Mutations in a minibinder against ATP synthase epsilon chain 2

The target is ATP synthase epsilon chain 2 from Nitrobacter hamburgensis.

Target sequence: MTRFQVSLVSPESLLFSGQVDQVDLPGIEGDLGVLAGHAPIVVMLRPGIVTTVAGDIRDRFVILGGLAEFSQGELTILADSASSVDGFDLTRLKAQIDEMQESLAKQSVGDELDRAVAKFDHFKAIHTALAPATAF

Starting binder sequence: KSKEEVEALRKAADALKKYAEMGAPQEILKTGIKMHFTIVQLPEKPAIKFAKKMFKLAMKAKKSDDDEKMLKLFKELFKEAKEEAKKH

Predicted structure:
Amino acid sequence: MTRFQVSLVSPESLLFSGQVDQVDLPGIEGDLGVLAGHAPIVVMLRPGIVTTVAGDIRDRFVILGGLAEFSQGELTILADSASSVDGFDLTRLKAQIDEMQESLAKQSVGDELDRAVAKFDHFKAIHTALAPATAF
Amino acid sequence: KSKEEVEALRKAADALKKYAEMGAPQEILKTGIKMHFTIVQLPEKPAIKFAKKMFKLAMKAKKSDDDEKMLKLFKELFKEAKEEAKKH
Repeated sequence: MTRFQVSLVSPESLLFSGQVDQVDLPGIEGDLGVLAGHAPIVVMLRPGIVTTVAGDIRDRFVILGGLAEFSQGELTILADSASSVDGFDLTRLKAQIDEMQESLAKQSVGDELDRAVAKFDHFKAIHTALAPATAF
Repeated sequence: KSKEEVEALRKAADALKKYAEMGAPQEILKTGIKMHFTIVQLPEKPAIKFAKKMFKLAMKAKKSDDDEKMLKLFKELFKEAKEEAKKH
């Protein structure tokens, strides 16, 4: 498996930098797997989980949206907010979901509401994926 | 990081993302994402300086119809940020 460089940054810090076999990205138009031979691309990311694979090691990072670019064999992810899954504050995420729900009730119908509903749904999906009692 | 540095970096990243949402040229976005990666690793004072420059450039690009000029300006700023990073 040919490895490539990946760098994951939040706006204010570098969270991960390393050589990996594959990165799975939550693209806004669908999930995307990036390997060393991938064509150059810029993709907008929805809130979700970024997974890096290096041999048997899998690292997972929760992101709350962002951008990614792959070119010249290197992947750079600029996340709106990011943390390792192990350090992710599910209680804070639930509070943000509740605040979003309250805010949605006050918004006028239109494109802005549609984007807010999509963001709300993505946050709920993250919470469901990470919450211990909801697994099937 | 200081509150001022975090705010400058967040504003720069948000401006780039909003430009992307408007359909910004992919070459500009590639440059901007790599530039932000470089800026976040700088010491506080140059990080604030370059984040503010990137923010202003992204805001200017959103209003411009000259993508070639904007790409050139993004590449020039990225080059400056890389040169600053070599000092550290």

All structures here are predictions, and each binding outcome is computed from the modelled interface rather than measured.

1. The first variant changes the binder's Q to E at position 26 and H to F at position 36, both in helix 2. Q26 touches target V42, while H36 contacts target P11 and L78 and hydrogen-bonds to the P11 backbone. Predicted affinity is higher, and the variant becomes the running best. E26 stays on V42, and F36 gives up the hydrogen bond but covers target V9, S10, P11 and L78. Broader nonpolar packing may contribute, although this variant cannot separate the two mutations.

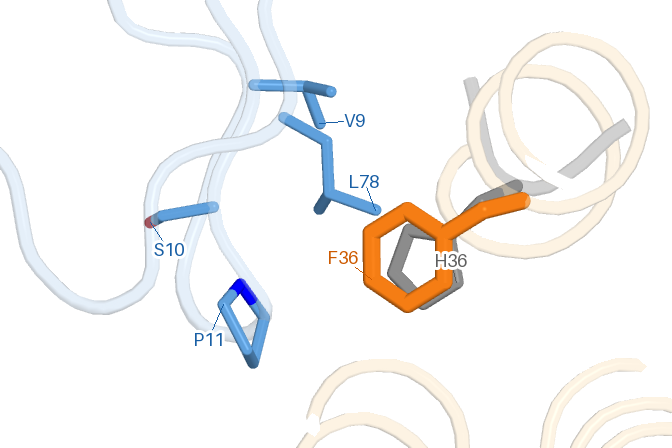
H to F at position 36, with the old side chain gray, the new one orange, and target V9, S10, P11 and L78 blue. The close-ups each come from a single predicted structure, whose polar contacts are dashed; the text counts only contacts that most of the models share.

2. F to A at position 36 removes the ring lying against target V9, S10, P11 and L78. This is expected to hurt greatly. A36 only grazes L78, probably leaving the nonpolar patch uncovered, and hydrogen bonds to target D80 and S71 disappear elsewhere.

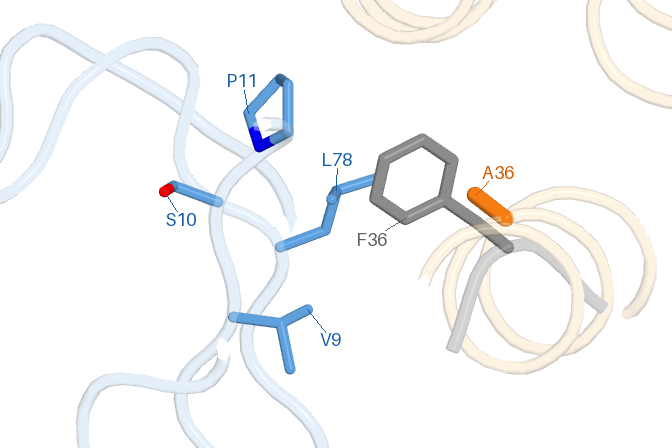
F to A at position 36, beside target V9, S10, P11 and L78.

3. K to E at position 1 is paired with A to Q at position 20. The terminal K1 touches target E12, and A20 in helix 1 meets target M44 and L67. Predicted affinity is far lower. The binder cannot be placed reliably, so its new contacts are unknown. Repulsion from E12 or crowding near L67 could be responsible.

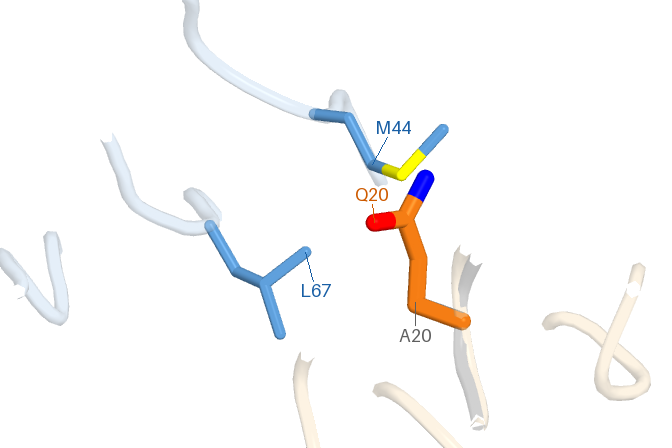
A to Q at position 20, overlaid on the earlier pose near target M44 and L67.

4. K to N at position 34 replaces a helix 2 lysine that hydrogen-bonds to target S71. The mutation is predicted to be damaging. N34 bonds to target E69 instead, suggesting that a short amide does not replace lysine's reach or its charge near this acid.

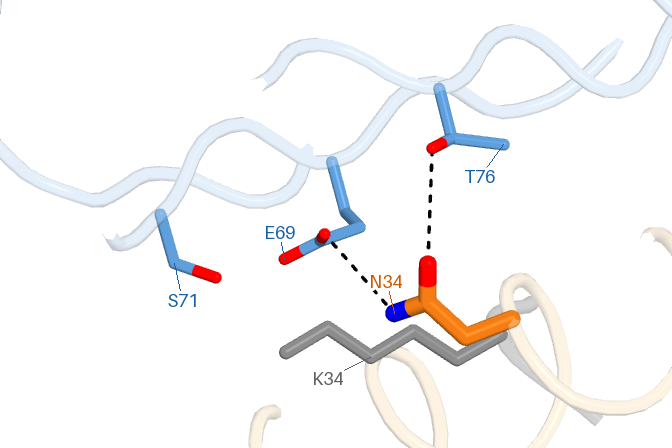
K to N at position 34, with target E69, S71 and T76.

5. E to N at position 26 alters a side chain resting on target V42. Predicted affinity is much lower. N26 still touches V42, so the contacts do not explain the result; asparagine's poorer helix-forming tendency is one possibility.

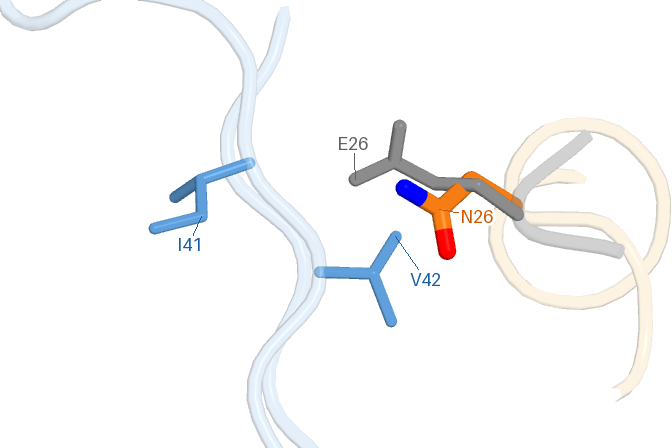
E to N at position 26, near target I41 and V42.

6. L to V at position 9 shortens a helix 1 residue that meets target P11. The change is predicted to be strongly damaging. Valine keeps that contact, but binder A13 loses target L78, perhaps because the shorter, beta-branched residue shifts how the helix sits.

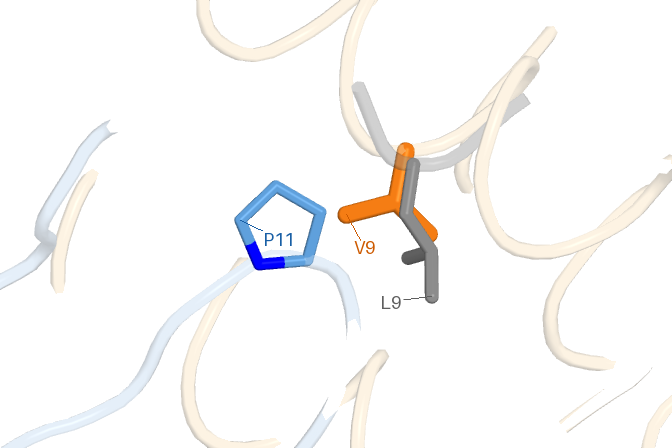
L to V at position 9, against target P11.

7. F to Y at position 36 adds a hydroxyl to the ring covering target V9, S10, P11 and L78. Predicted affinity is far lower. Y36 retains only V9 and L78, and binder R10 loses its hydrogen bond to the target D80 backbone. The hydroxyl may be hard to accommodate on this largely nonpolar surface.

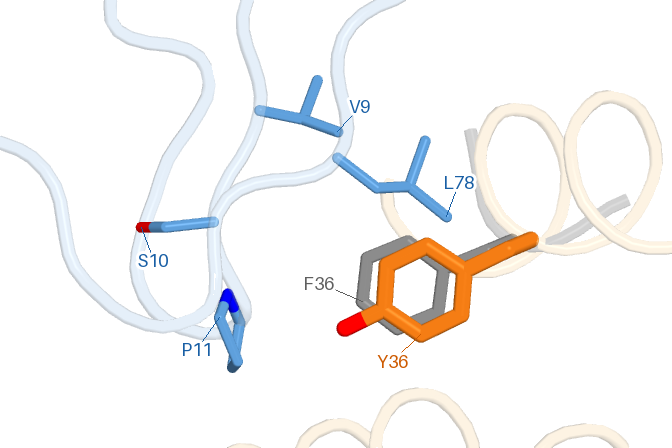
F to Y at position 36, with target V9, S10, P11 and L78.

8. F to H at position 36 restores the starting residue at the same target patch while keeping binder E26. The reversal is expected to hurt substantially. H36 contacts only target L78. This isolates phenylalanine's advantage over histidine, which probably comes from its greater hydrophobicity.

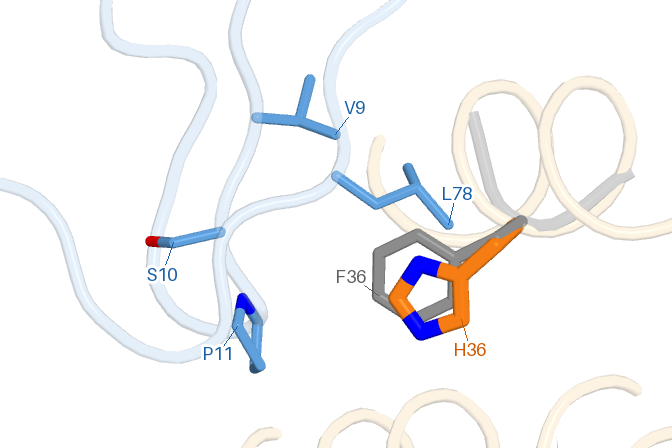
F to H at position 36, facing target V9, S10, P11 and L78.

9. L to V at position 16 trims a helix 1 side chain in contact with target L67. Predicted affinity is much lower. V16 scarcely reaches L67, and binder A20 loses target M44, suggesting that leucine's length helps seat this helix.

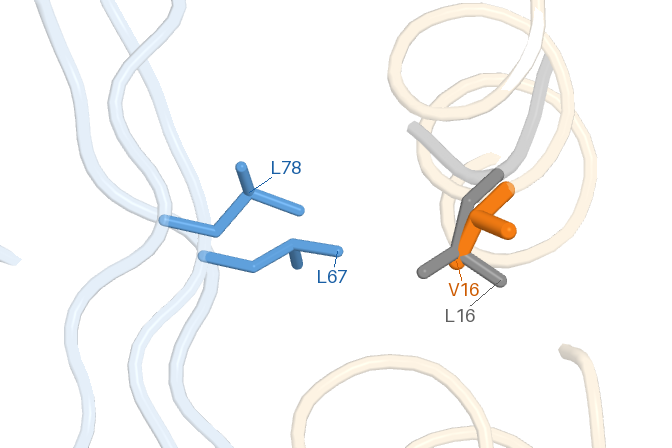
L to V at position 16, near target L67 and L78.

10. This variant combines L to N at position 29 with F to A at position 36. In helix 2, L29 touches target V42, and F36 spans target V9, S10, P11 and L78. The pair is predicted to be severely damaging. No dependable binding pose emerges, plausibly because two hydrophobic side chains are gone. Alanine alone is already very costly, leaving asparagine's share unknown.

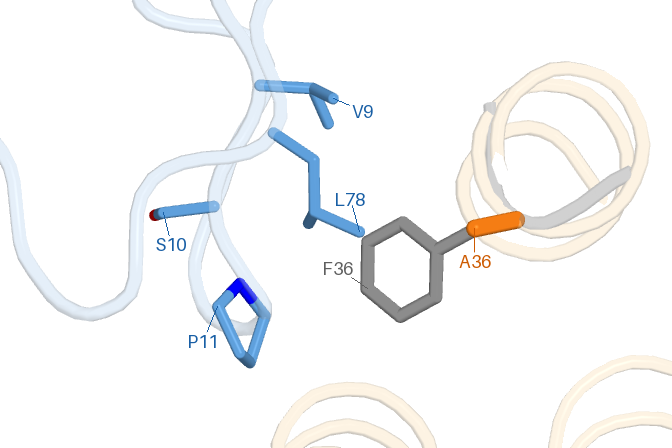
F to A at position 36, overlaid on the earlier pose with target V9, S10, P11 and L78.

11. V to M at position 6 lengthens a helix 1 residue touching target E12. Predicted affinity is far lower. The binder's placement becomes uncertain, leaving no trustworthy contacts to explain why.

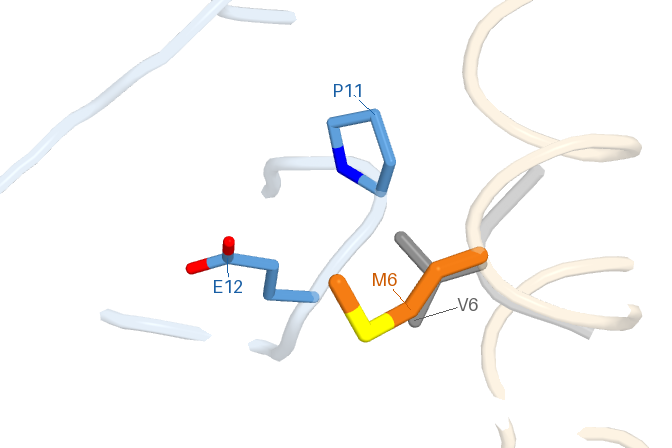
V to M at position 6, beside target P11 and E12.

12. F to K at position 37 replaces a helix 2 ring lying on target S7, V9 and T76. The mutation is predicted to be advantageous and joins the running best. K37 keeps V9 and T76 and forms a salt bridge with target E74, while binder V40 and Q41 gain target S13 and L14, respectively. Lysine probably suits the site because its hydrocarbon stem preserves packing while its charged tip reaches the acid.

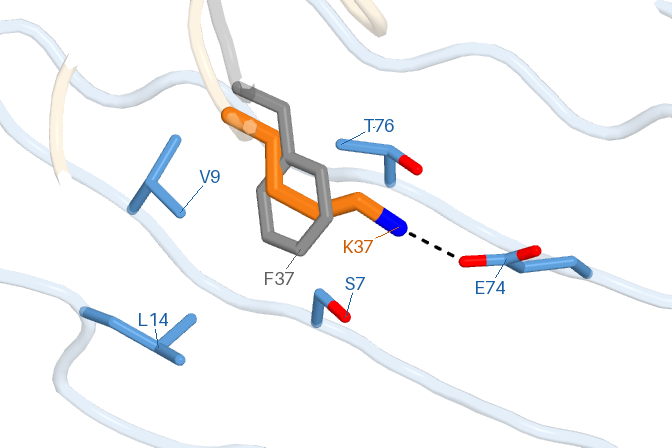
F to K at position 37, among target S7, V9, L14, E74 and T76.

13. V to Y at position 6 enlarges a residue that now touches target P11 and E12. Predicted affinity is about the same, and the running best keeps valine. Y6 contacts only P11, and binder R10 loses its polar links to target E12 and D80. Size alone therefore seems unlikely to explain the methionine result, although that variant lacks K37.

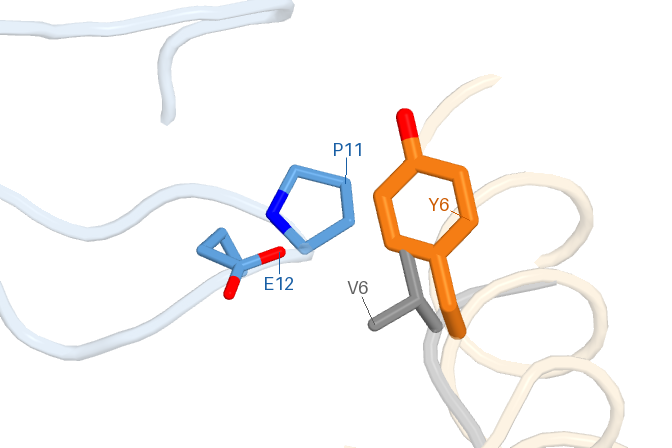
V to Y at position 6, beside target P11 and E12.

14. F to W at position 36 enlarges the ring on target V9, S10, P11 and L78. This is expected to hurt. W36 keeps those partners, but binder V40 and Q41 lose target S13 and L14, so the extra bulk may displace the end of helix 2.

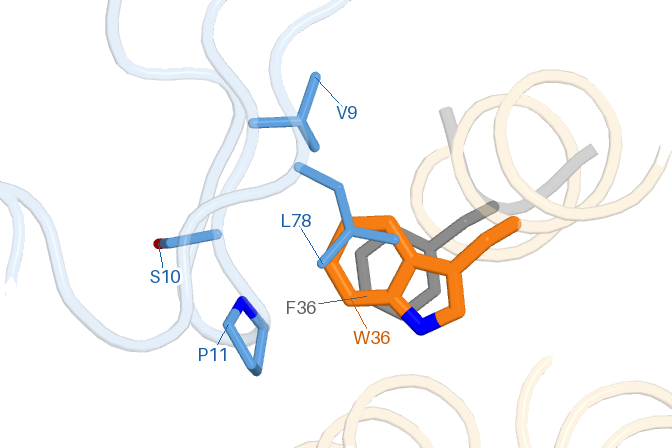
F to W at position 36, against target V9, S10, P11 and L78.

15. F to M at position 36 exchanges the ring on that same patch for a flexible chain. The mutation is predicted to be tolerated, with no clear gain, so phenylalanine stays. M36 touches only target L78, and binder K37 loses target V9. Since histidine also touches only L78 yet fares poorly, nonpolar character and suitable size appear to matter more than aromaticity.

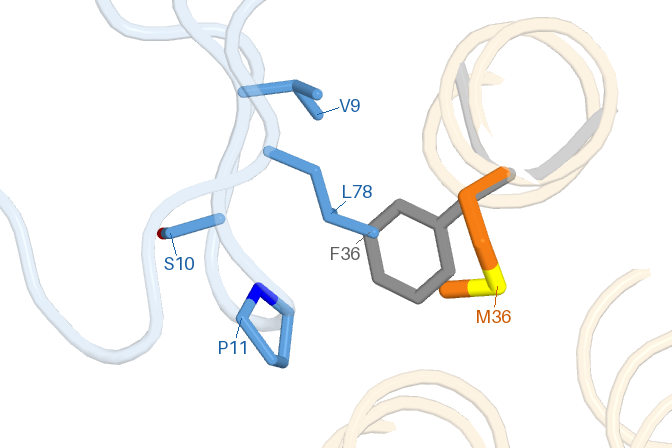
F to M at position 36, with target V9, S10, P11 and L78.

16. A to L at position 20 accompanies K to I at position 37. A20 touches target L67, while K37 contacts target V9 and T76 and pairs with E74. Predicted affinity is much lower. L20 reaches target V42, M44 and L67, but I37 lacks the salt bridge, and binder L16 and K34 lose their contacts. Crowding, lost charge or both may be responsible.

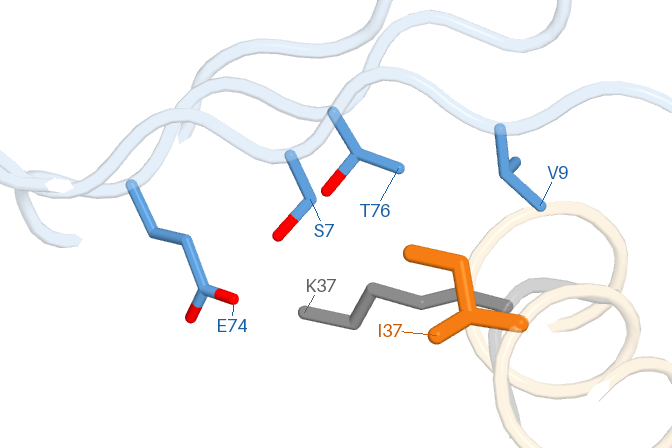
K to I at position 37, near target S7, V9, E74 and T76.

17. L to Y at position 16 puts a ring where leucine meets target L67. The change is predicted to be highly damaging. Y16 adds target L78, but binder A13 loses that residue, and binder K30 and K34 lose packing against target V42 and E69, respectively. The larger side chain may disturb the seating of both helices.

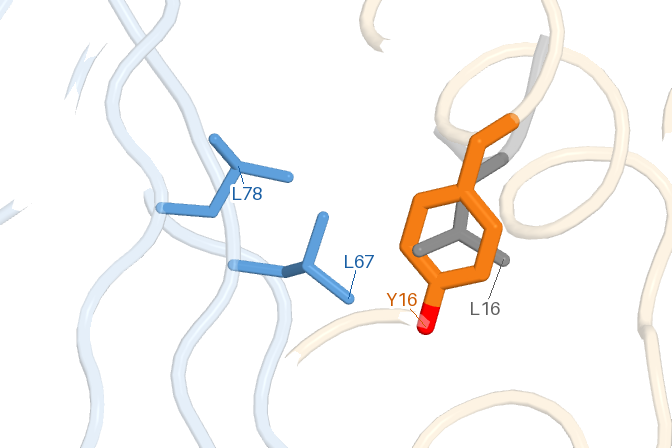
L to Y at position 16, against target L67 and L78.

18. K to I at position 37, now alone, replaces the lysine contacting target V9, T76 and E74. It is expected to hurt greatly. I37 touches target V9 and L14, while binder I33 and K34 lose packing against target E69. The missing salt bridge and isoleucine's branched shape are likely causes, and this mutation could by itself account for variant 16.

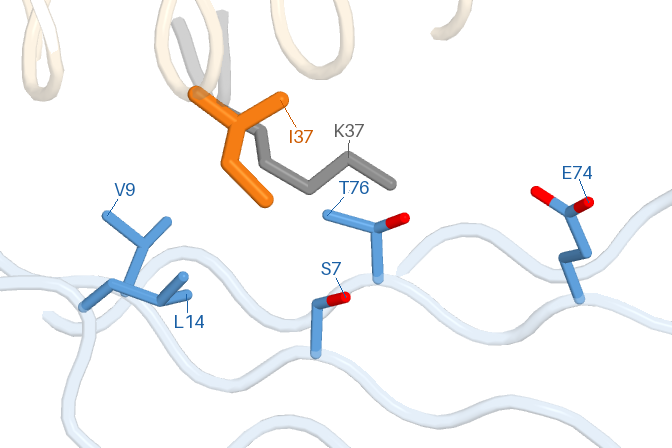
K to I at position 37, among target S7, V9, L14, E74 and T76.

19. E to D at position 21 is combined with K to R at position 37. E21 in helix 1 touches target M44, and K37 contacts target V9, T76 and E74. Predicted affinity is essentially unchanged, and neither mutation is carried forward. D21 only brushes M44, while R37 keeps the E74 salt bridge, touches target S7 and hydrogen-bonds to T76. Preserving a long, positive side chain plausibly explains the tolerance, though offsetting effects are possible.

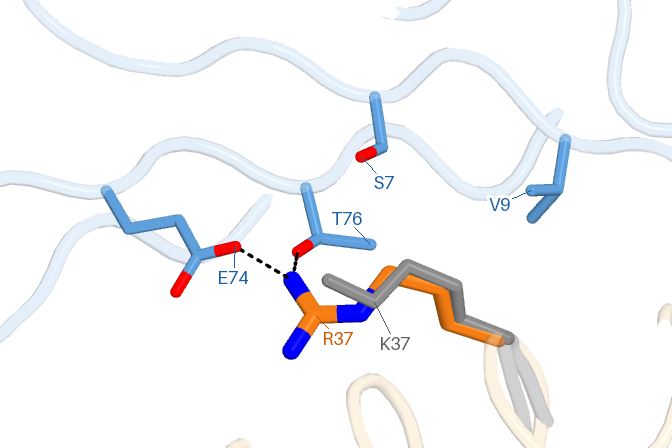
K to R at position 37, with target S7, V9, E74 and T76.

The best design overall is variant 12, carrying Q to E at position 26, H to F at position 36 and F to K at position 37. Its interface is modelled with confidence, and its predicted affinity is far higher than that of the starting binder.

Final binder sequence: KSKEEVEALRKAADALKKYAEMGAPEEILKTGIKMFKTIVQLPEKPAIKFAKKMFKLAMKAKKSDDDEKMLKLFKELFKEAKEEAKKH

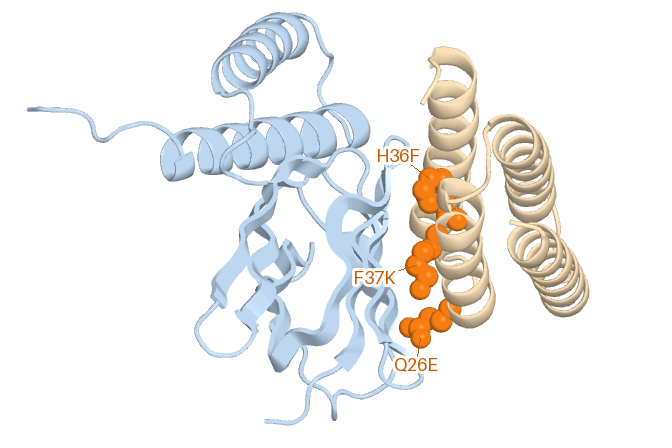
The final complex, with the target pale blue, the binder pale orange and side chains that differ from the start as orange spheres.

The predictions favor two helices that cover the target's nonpolar strand residues and offer positive charges to nearby acids. Binder position 36 does best with phenylalanine or methionine against target L78. Small or more polar residues there are very costly, and tryptophan less so. Position 37 favors a long, positive side chain that reaches target E74, namely lysine or probably arginine, over phenylalanine and especially isoleucine.

In helix 1, leucine is preferred to valine at position 9, against target P11, and to both valine and tyrosine at position 16, against target L67. Binder L29 and I33 supply further packing, and R10 and K17 form salt bridges with target E12 and D80, although none is tested alone. The predictions also argue against asparagine at positions 26 and 34, methionine at position 6, and added bulk that gains local contacts at the expense of neighboring ones.